# Nanobody recognition of a HicB-like antitoxin

The target is a HicB-like antitoxin domain-containing protein from the Terrabacteria group.

Target sequence: MQKITSNLPLSYYMELKYQIILIPDPSGGYVATIEELPGCLSQGDSIEEALDNIAEAKELWLECTYENKQEIELPRTSGNFERYIIRYI

Starting nanobody, numbered sequentially: EVQLQASGGGFVQPGGSLRLSCAASGATSGLVAAGWFRQAPGKEREFVSAIRLTLSGKHYYADSVKGRFTISRDNSKNTVYLQMNSLRAEDTATYYCAWNDNPGNINEYPYWGQGTQVTVSS

Computed backbone of the complex, before any changes:
Amino acid sequence: MQKITSNLPLSYYMELKYQIILIPDPSGGYVATIEELPGCLSQGDSIEEALDNIAEAKELWLECTYENKQEIELPRTSGNFERYIIRYI
Amino acid sequence: EVQLQASGGGFVQPGGSLRLSCAASGATSGLVAAGWFRQAPGKEREFVSAIRLTLSGKHYYADSVKGRFTISRDNSKNTVYLQMNSLRAEDTATYYCAWNDNPGNINEYPYWGQGTQVTVSS
């Protein structure tokens, strides 16, 4: 079990602004990921759906990681607003 | 391996109630959410309800069952329940419980029980 890096409440992490990476899927739709949060990914048929789904996935990811007292990597970019980019591969 | 046992199905008249149970055993560490799905003959399996196993206990319902069905959990027994009230003929289906072990993908349910039959008929 990894040690918690701080005594901050879960609400602190829930408010952090992570960059969301959207990747168009060849079969249609998008995969959404948050690179700082390993395994946190989702998908949707549209950008809006994918963004809604990754928001839900992030919430659960943070709840599980926080309750298991595991390290939560902070956003790599310092920003005051949530944003996404589309990455073509 | 996770073993899932769903129970509580049966025959009931329209307007009646049933309570389904789904107990998980085996390698249950890492489970993060549980849900109920149903399938009527000749139809695709559809989502009914889900609940997070985290402290938040956030829960979700399909529009067709909101106000009539209530999902709940008993953490000490690794069990989730579905209280089904005001049952209708269209609720007739095999009900399956399913469990999620991937906190990064709330829509993924790799573990499924065998199902329990719910029949609503006059």

All structures and binding effects here are model predictions, and experiments might show otherwise.

## 1. R52L and N105Y

Binder Arg52, in CDR2, forms salt bridges with target Glu56, Glu59 and Glu63, while Asn105, in CDR3, grazes target Leu41. In terms of predicted binding, the mutant is a large step backward from the parent (the best design so far), which is kept. No reliable complex emerges. Leucine cannot pair with the glutamates, a likely cause, though N105Y may contribute.

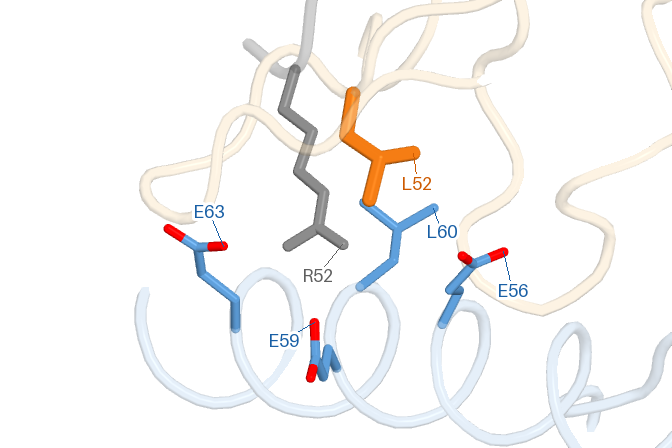
R52L near target Glu56, Glu59, Leu60 and Glu63, with the old side chain gray, the new one orange and target residues blue. Each close-up shows one of several predicted models, with close polar atoms joined by dashes; the text follows the consensus of the predictions, so the two can differ.

## 2. L55E and K58R

In CDR2, Leu55 rests against target Glu67 and shares a backbone hydrogen bond with it; Lys58 pairs with target Glu56 and Glu59. These mutations are expected to lower affinity sharply and are dropped. The mutant's placement is uncertain. Arginine conserves the charge at 58, so suspicion falls on the new glutamate, which may repel Glu67.

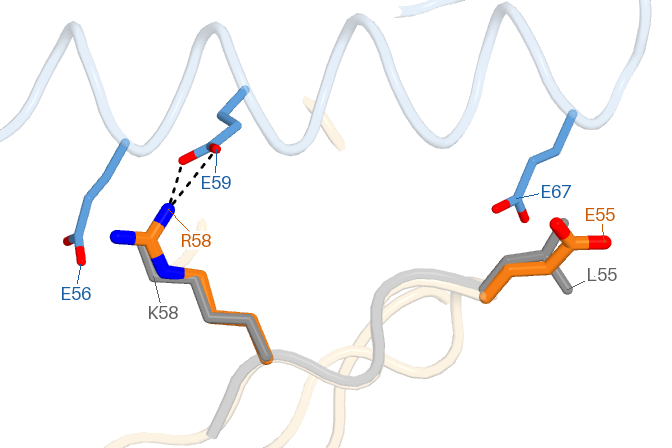
L55E and K58R near target Glu56, Glu59 and Glu67.

## 3. I106P and E108N

In CDR3, Ile106 lies against target Glu56 and Leu60, and Glu108 has no lasting contact. The computed binding call is a gain, and this mutant becomes the parent. Pro106 meets target Glu56 and Ala57, Asn108 stays free, and binder Pro103 loses its backbone hydrogen bond with target Trp61. These contacts do not explain the gain; a stiffer loop or less negative charge near an acidic surface might.

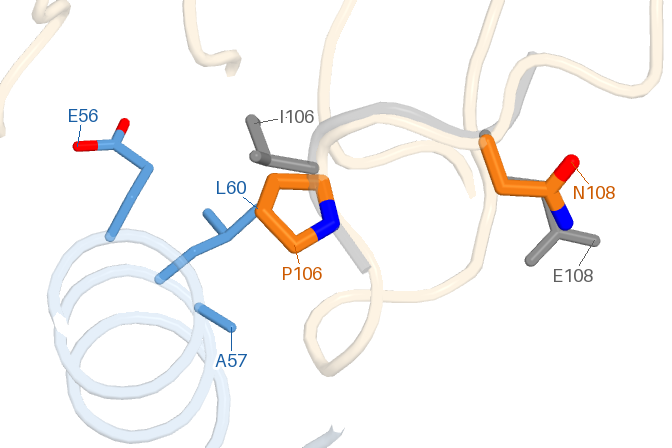
I106P and E108N with target Glu56, Ala57 and Leu60.

## 4. P103Y and P106I

Binder Pro103 sits against target Leu60 and Cys64, and Pro106 against target Glu56 and Ala57. In terms of predicted binding, the pair is a step backward, so the parent stands. Tyr103 adds target Trp61 and binder Val32 meets Leu60, but Ile106 keeps only Glu56, and binder Gly104 loses its backbone hydrogen bond with target Leu41. Replacing both prolines may loosen the loop's hold on the target strand.

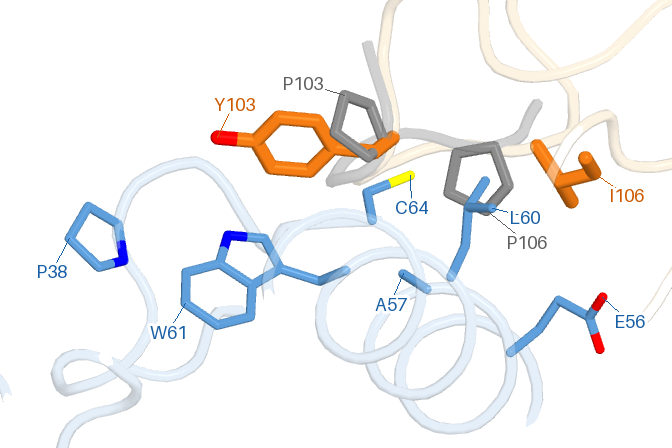
P103Y and P106I with target Glu56, Ala57, Leu60, Trp61 and Cys64.

## 5. P103Y, G104D and N105F

In CDR3, Pro103 touches target Leu60 and Cys64, Gly104 bonds backbone to backbone with target Leu41, and Asn105 brushes target Gly39 and Leu41. The mutations are expected to raise affinity, and all are carried forward.

Tyr103 covers target Leu60, Trp61 and Cys64, while Phe105 lies on target Glu56 and Leu60. Asp104 nestles against target Leu41 and Ser42, hydrogen-bonding to the serine, as binder Asn107 now also does. Binder Pro106 shifts to target Asn53. The rings probably bury the helix's nonpolar face while polar groups secure the strand, though no single mutation can be credited.

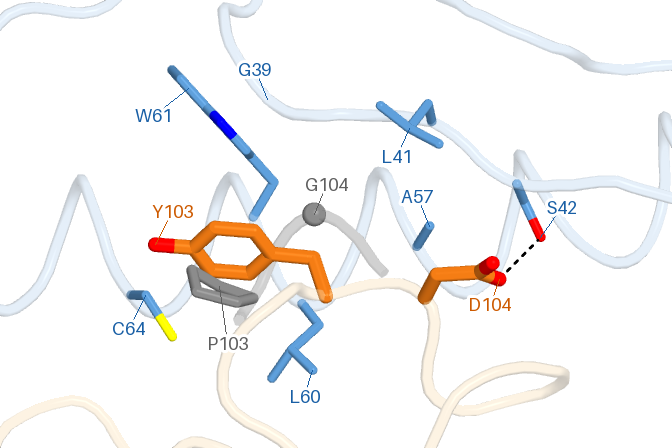
P103Y and G104D with target Leu41, Ser42, Leu60, Trp61 and Cys64.

## 6. Y103W and F105L

Binder Tyr103 covers target Leu60, Trp61 and Cys64, and Phe105 touches target Glu56 and Leu60. The computed binding call is essentially no change, and the parent stays. Trp103 trades Cys64 for target Gly39, Leu105 retains only Leu60, and framework Tyr60 loses its packing against Glu56. The patch seems to accept different large hydrophobic shapes.

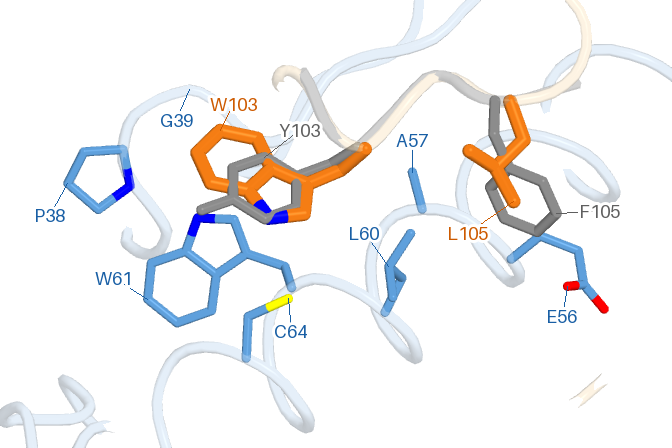
Y103W and F105L with target Gly39, Glu56, Leu60, Trp61 and Cys64.

## 7. D104G, P106I and N107L

Binder Asp104 and Asn107 hydrogen-bond to target Ser42, Asn107 also bonds to the backbone of target Gln43, and Pro106 touches target Asn53. In terms of predicted binding, the mutant falls far behind the parent and is discarded. Gly104 only skims the surface, Ile106 and Leu107 make no steady contact, and binder Phe105 leaves target Glu56. Removing the polar side chains probably releases the loop from the strand.

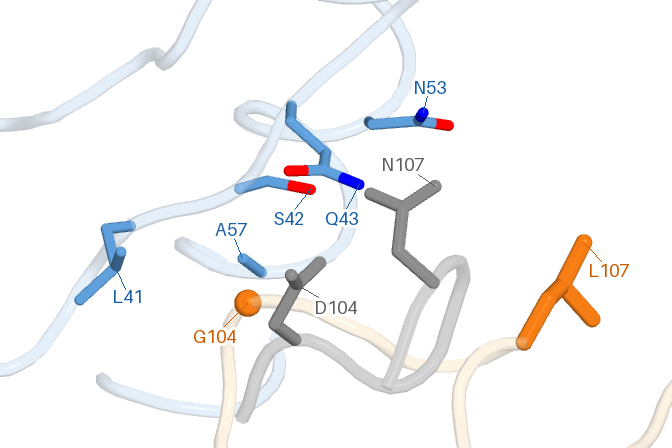
D104G and N107L with target Leu41, Ser42, Gln43 and Asn53.

## 8. N102G, F105Y and N107T

Binder Asn102 grazes target Gly39, Phe105 lies on target Glu56 and Leu60, and Asn107 bonds to target Ser42 and Gln43. The mutations are expected to leave affinity about intact and are not adopted. Thr107 lacks those bonds, but Tyr105 gains a backbone hydrogen bond with Ser42, and binder Asp104 bonds to target Leu41 and Gln43. Binder Tyr103 moves from target Leu60 and Trp61 toward Leu41. Gains and losses apparently cancel.

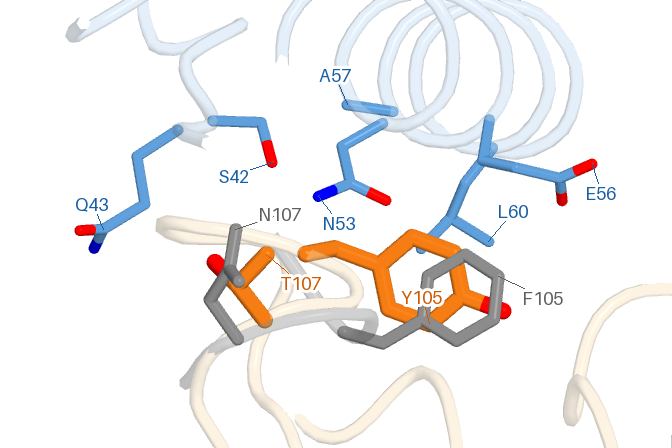
F105Y and N107T with target Ser42, Gln43, Asn53, Glu56 and Leu60.

## 9. N102D and Y103S

Binder Asn102 lightly touches target Gly39, while Tyr103 spans target Leu60, Trp61 and Cys64. The computed binding call is a heavy loss, and the parent remains. The model cannot place the mutant with confidence. Serine would leave the hydrophobic patch uncovered, and aspartate adds charge that may not suit this acidic target.

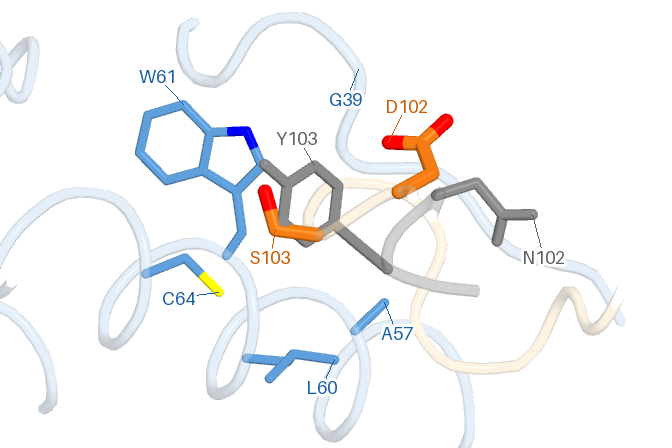
Y103S and N102D, overlaid on the parent's pose, with target Gly39, Leu60, Trp61 and Cys64.

## 10. R52Y and Y103V

Binder Arg52 engages target Glu56, Glu59 and Glu63, and Tyr103 covers the patch around target Trp61. In terms of predicted binding, this is a major step backward, and neither mutation is kept. No dependable binding mode is found. Tyrosine lacks arginine's charge and valine lacks the ring's reach, so either could be responsible.

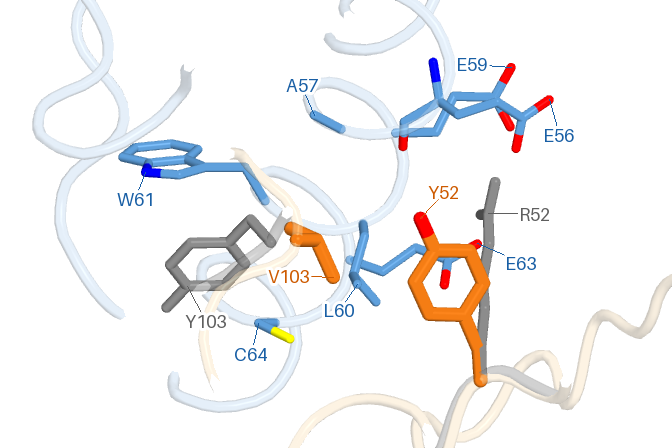
R52Y and Y103V, overlaid on the parent's pose, with target Glu56, Glu59, Leu60, Trp61 and Glu63.

## 11. N100T and P106I

Binder Asn100 has no persistent target contact, and Pro106 touches target Asn53. The mutations are expected to raise affinity, making this the new parent. Ile106 reaches both Asn53 and target Glu56, while Thr100 stays off the interface. Isoleucine's reach may help, or threonine may shape the loop indirectly. P106I also appeared in mutants 4 and 7, so its value probably depends on its neighbors.

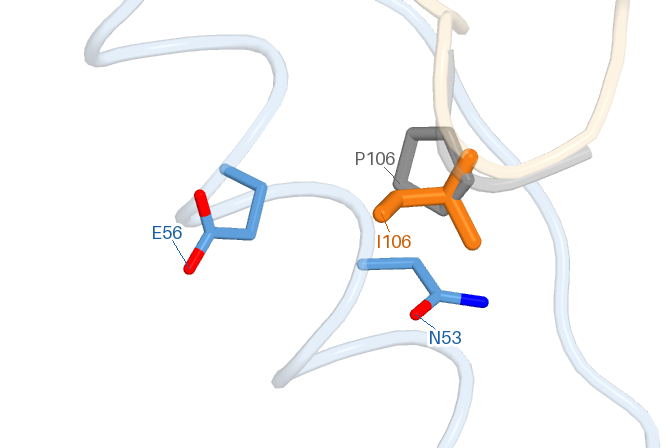
P106I with target Asn53 and Glu56.

## 12. K58R, D104G and F105S

Binder Lys58 pairs with target Glu56 and Glu59, Asp104 bonds to target Ser42, and Phe105 rests on target Glu56 and Leu60. The computed binding call is a large loss, leaving the parent in place. Arg58 preserves the salt bridges, but Gly104 and Ser105 only brush the target. Binder Ile106 loses its contacts and Asn107 its bond to Ser42, suggesting that the damage lies in CDR3, whose residues support one another.

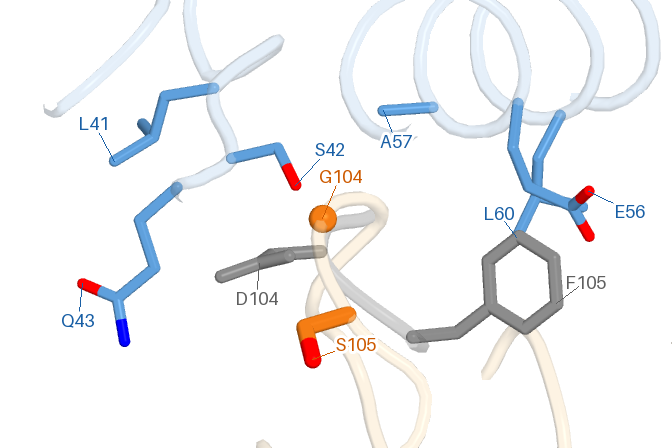
D104G and F105S with target Leu41, Ser42, Glu56 and Leu60.

## 13. R52D and T54S

Binder Arg52 bridges to target Glu56, Glu59 and Glu63, and Thr54 hydrogen-bonds to Glu63. In terms of predicted binding, the mutant is far behind the parent and is set aside. Its docking is unresolved. Serine keeps a hydroxyl, so the likelier cause is the aspartate, which brings negative charge to the glutamate cluster.

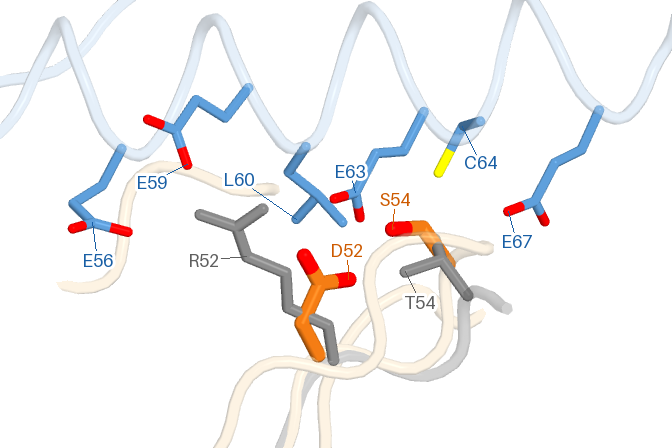
R52D and T54S, overlaid on the parent's pose, with target Glu56, Glu59, Glu63 and Glu67.

## 14. I106V and N107D

Binder Ile106 touches target Asn53 and Glu56, and Asn107 bonds to target Ser42 and the Gln43 backbone. The mutations are expected to lower affinity and are not retained. The shorter Val106 loses Glu56, and Asp107 only grazes Gln43. Aspartate lacks the amide's hydrogen-bond donor, which may explain the lost bonds.

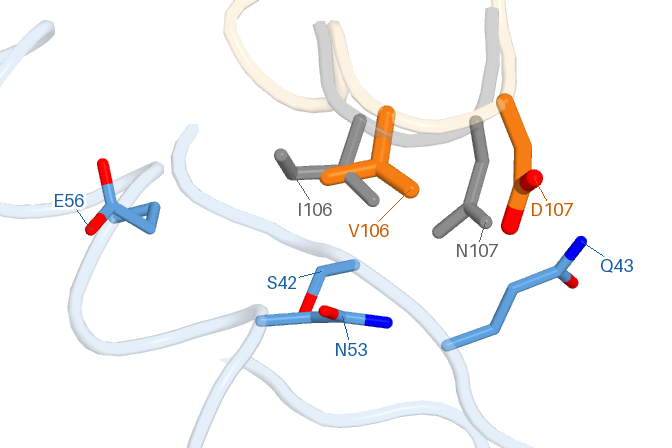
N107D and I106V with target Ser42, Gln43, Asn53 and Glu56.

## 15. Y103P and F105N

Binder Tyr103 and Phe105 both lie against target Leu60, and these mutations restore the starting residues. The computed binding call is a steep loss, so the rings stay. No trustworthy complex is obtained. Proline and asparagine served in the starting loop, but the remodeled CDR3 appears to depend on larger nonpolar side chains.

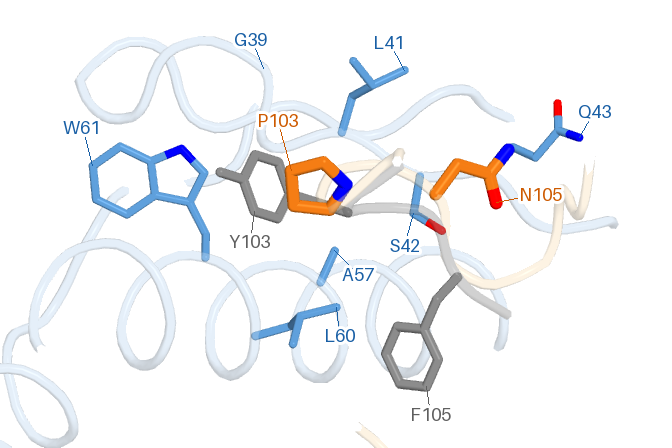
Y103P and F105N, overlaid on the parent's pose, with target Leu41, Ser42, Leu60 and Trp61.

## 16. L55Q and Y103F

Binder Leu55 meets target Glu67, and Tyr103 covers target Leu60, Trp61 and Cys64. In terms of predicted binding, the mutant is neither a gain nor a loss, and the parent is kept. Both new residues reproduce the old contacts, including the backbone hydrogen bond with Glu67. The tyrosine hydroxyl seems dispensable, and position 55 apparently tolerates a neutral polar side chain.

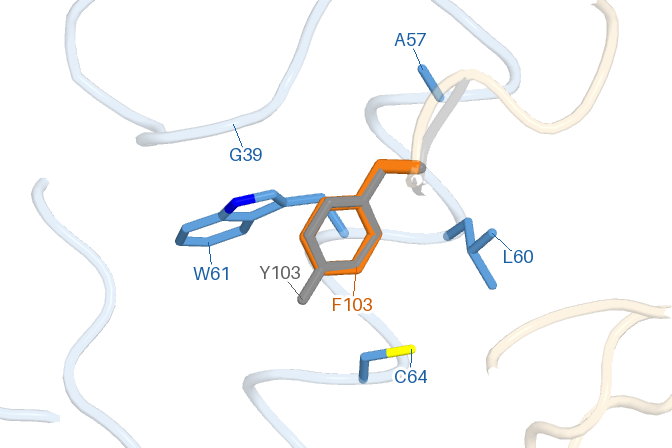
Y103F with target Leu60, Trp61 and Cys64.

## 17. L55Y, Y103D and F105Y

Binder Leu55 adjoins target Glu67, while Tyr103 and Phe105 cover the area around target Leu60. The mutations are expected to lower affinity greatly and are discarded. The mutant has no well-defined position on the target. Tyr105 was tolerated in mutant 8, so a charged aspartate on the hydrophobic patch is the stronger suspect, although Tyr55 may contribute.

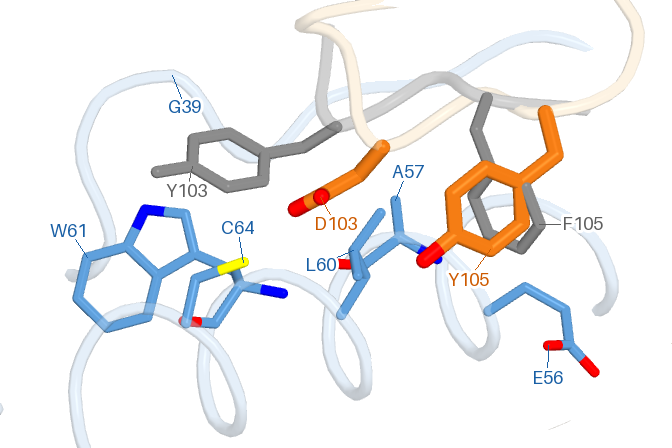
Y103D and F105Y, overlaid on the parent's pose, with target Glu56, Leu60, Trp61 and Cys64.

## 18. L55V, F105N and N107F

Binder Leu55 contacts target Glu67, Phe105 lies on target Glu56 and Leu60, and Asn107 bonds to target Ser42 and Gln43. The computed binding call is a large loss, and the parent holds. The binding geometry is uncertain. Nonpolar cover at 105 and side-chain hydrogen bonding at 107 are removed together, a plausible cause; the valine's effect cannot be separated.

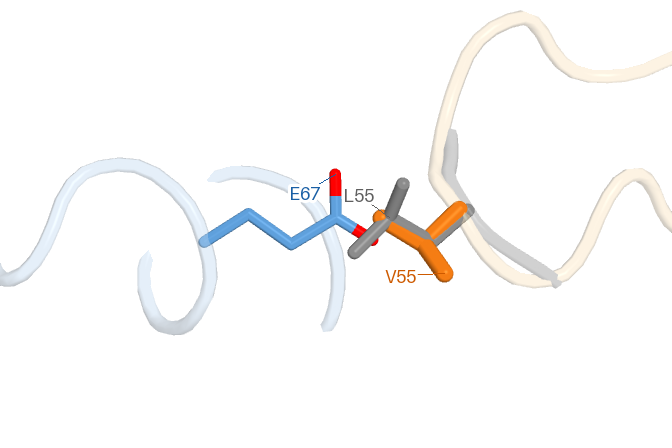
L55V beside target Glu67.

## The resulting design

Mutant 11 is the best overall, with a confidently modeled interface and far better predicted binding than the start. It carries N100T, P103Y, G104D, N105F and E108N, with isoleucine restored at 106.

Final sequence: EVQLQASGGGFVQPGGSLRLSCAASGATSGLVAAGWFRQAPGKEREFVSAIRLTLSGKHYYADSVKGRFTISRDNSKNTVYLQMNSLRAEDTATYYCAWTDNYDFINNYPYWGQGTQVTVSS

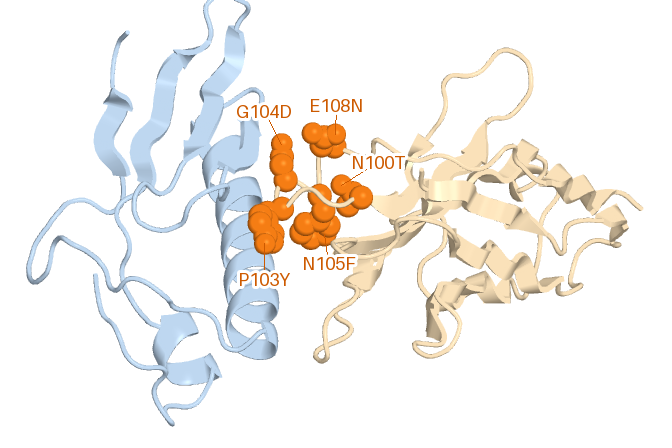
The whole final complex, with the target pale blue, the binder pale orange and side chains that differ from the start as orange spheres.

## What the target wants

For the target's helical glutamates, Glu56, Glu59 and Glu63, the predictions favor positive charge at binder Arg52 and Lys58, supported by hydrogen bonds from binder Thr54, Ser56 and Tyr60. Leucine or glutamine at binder position 55 suits target Glu67.

For the nonpolar face formed by target Leu60, Trp61 and Cys64, they favor an aromatic ring at binder position 103 and a large hydrophobic residue at 105, alongside binder Val32. For the strand at target Leu41 to Gln43, they favor the hydrogen-bonding binder residues Asp104 and Asn107. In this loop, binder Ile106 fits against target Asn53 and Glu56.

The predictions argue against replacing binder Arg52, placing acids at 55 or 103, putting small polar residues at 103 or 105, returning 104 to glycine, or making 107 hydrophobic or acidic. Because every mutant combines changes, these preferences are inferences, and CDR3 is best judged as a unit.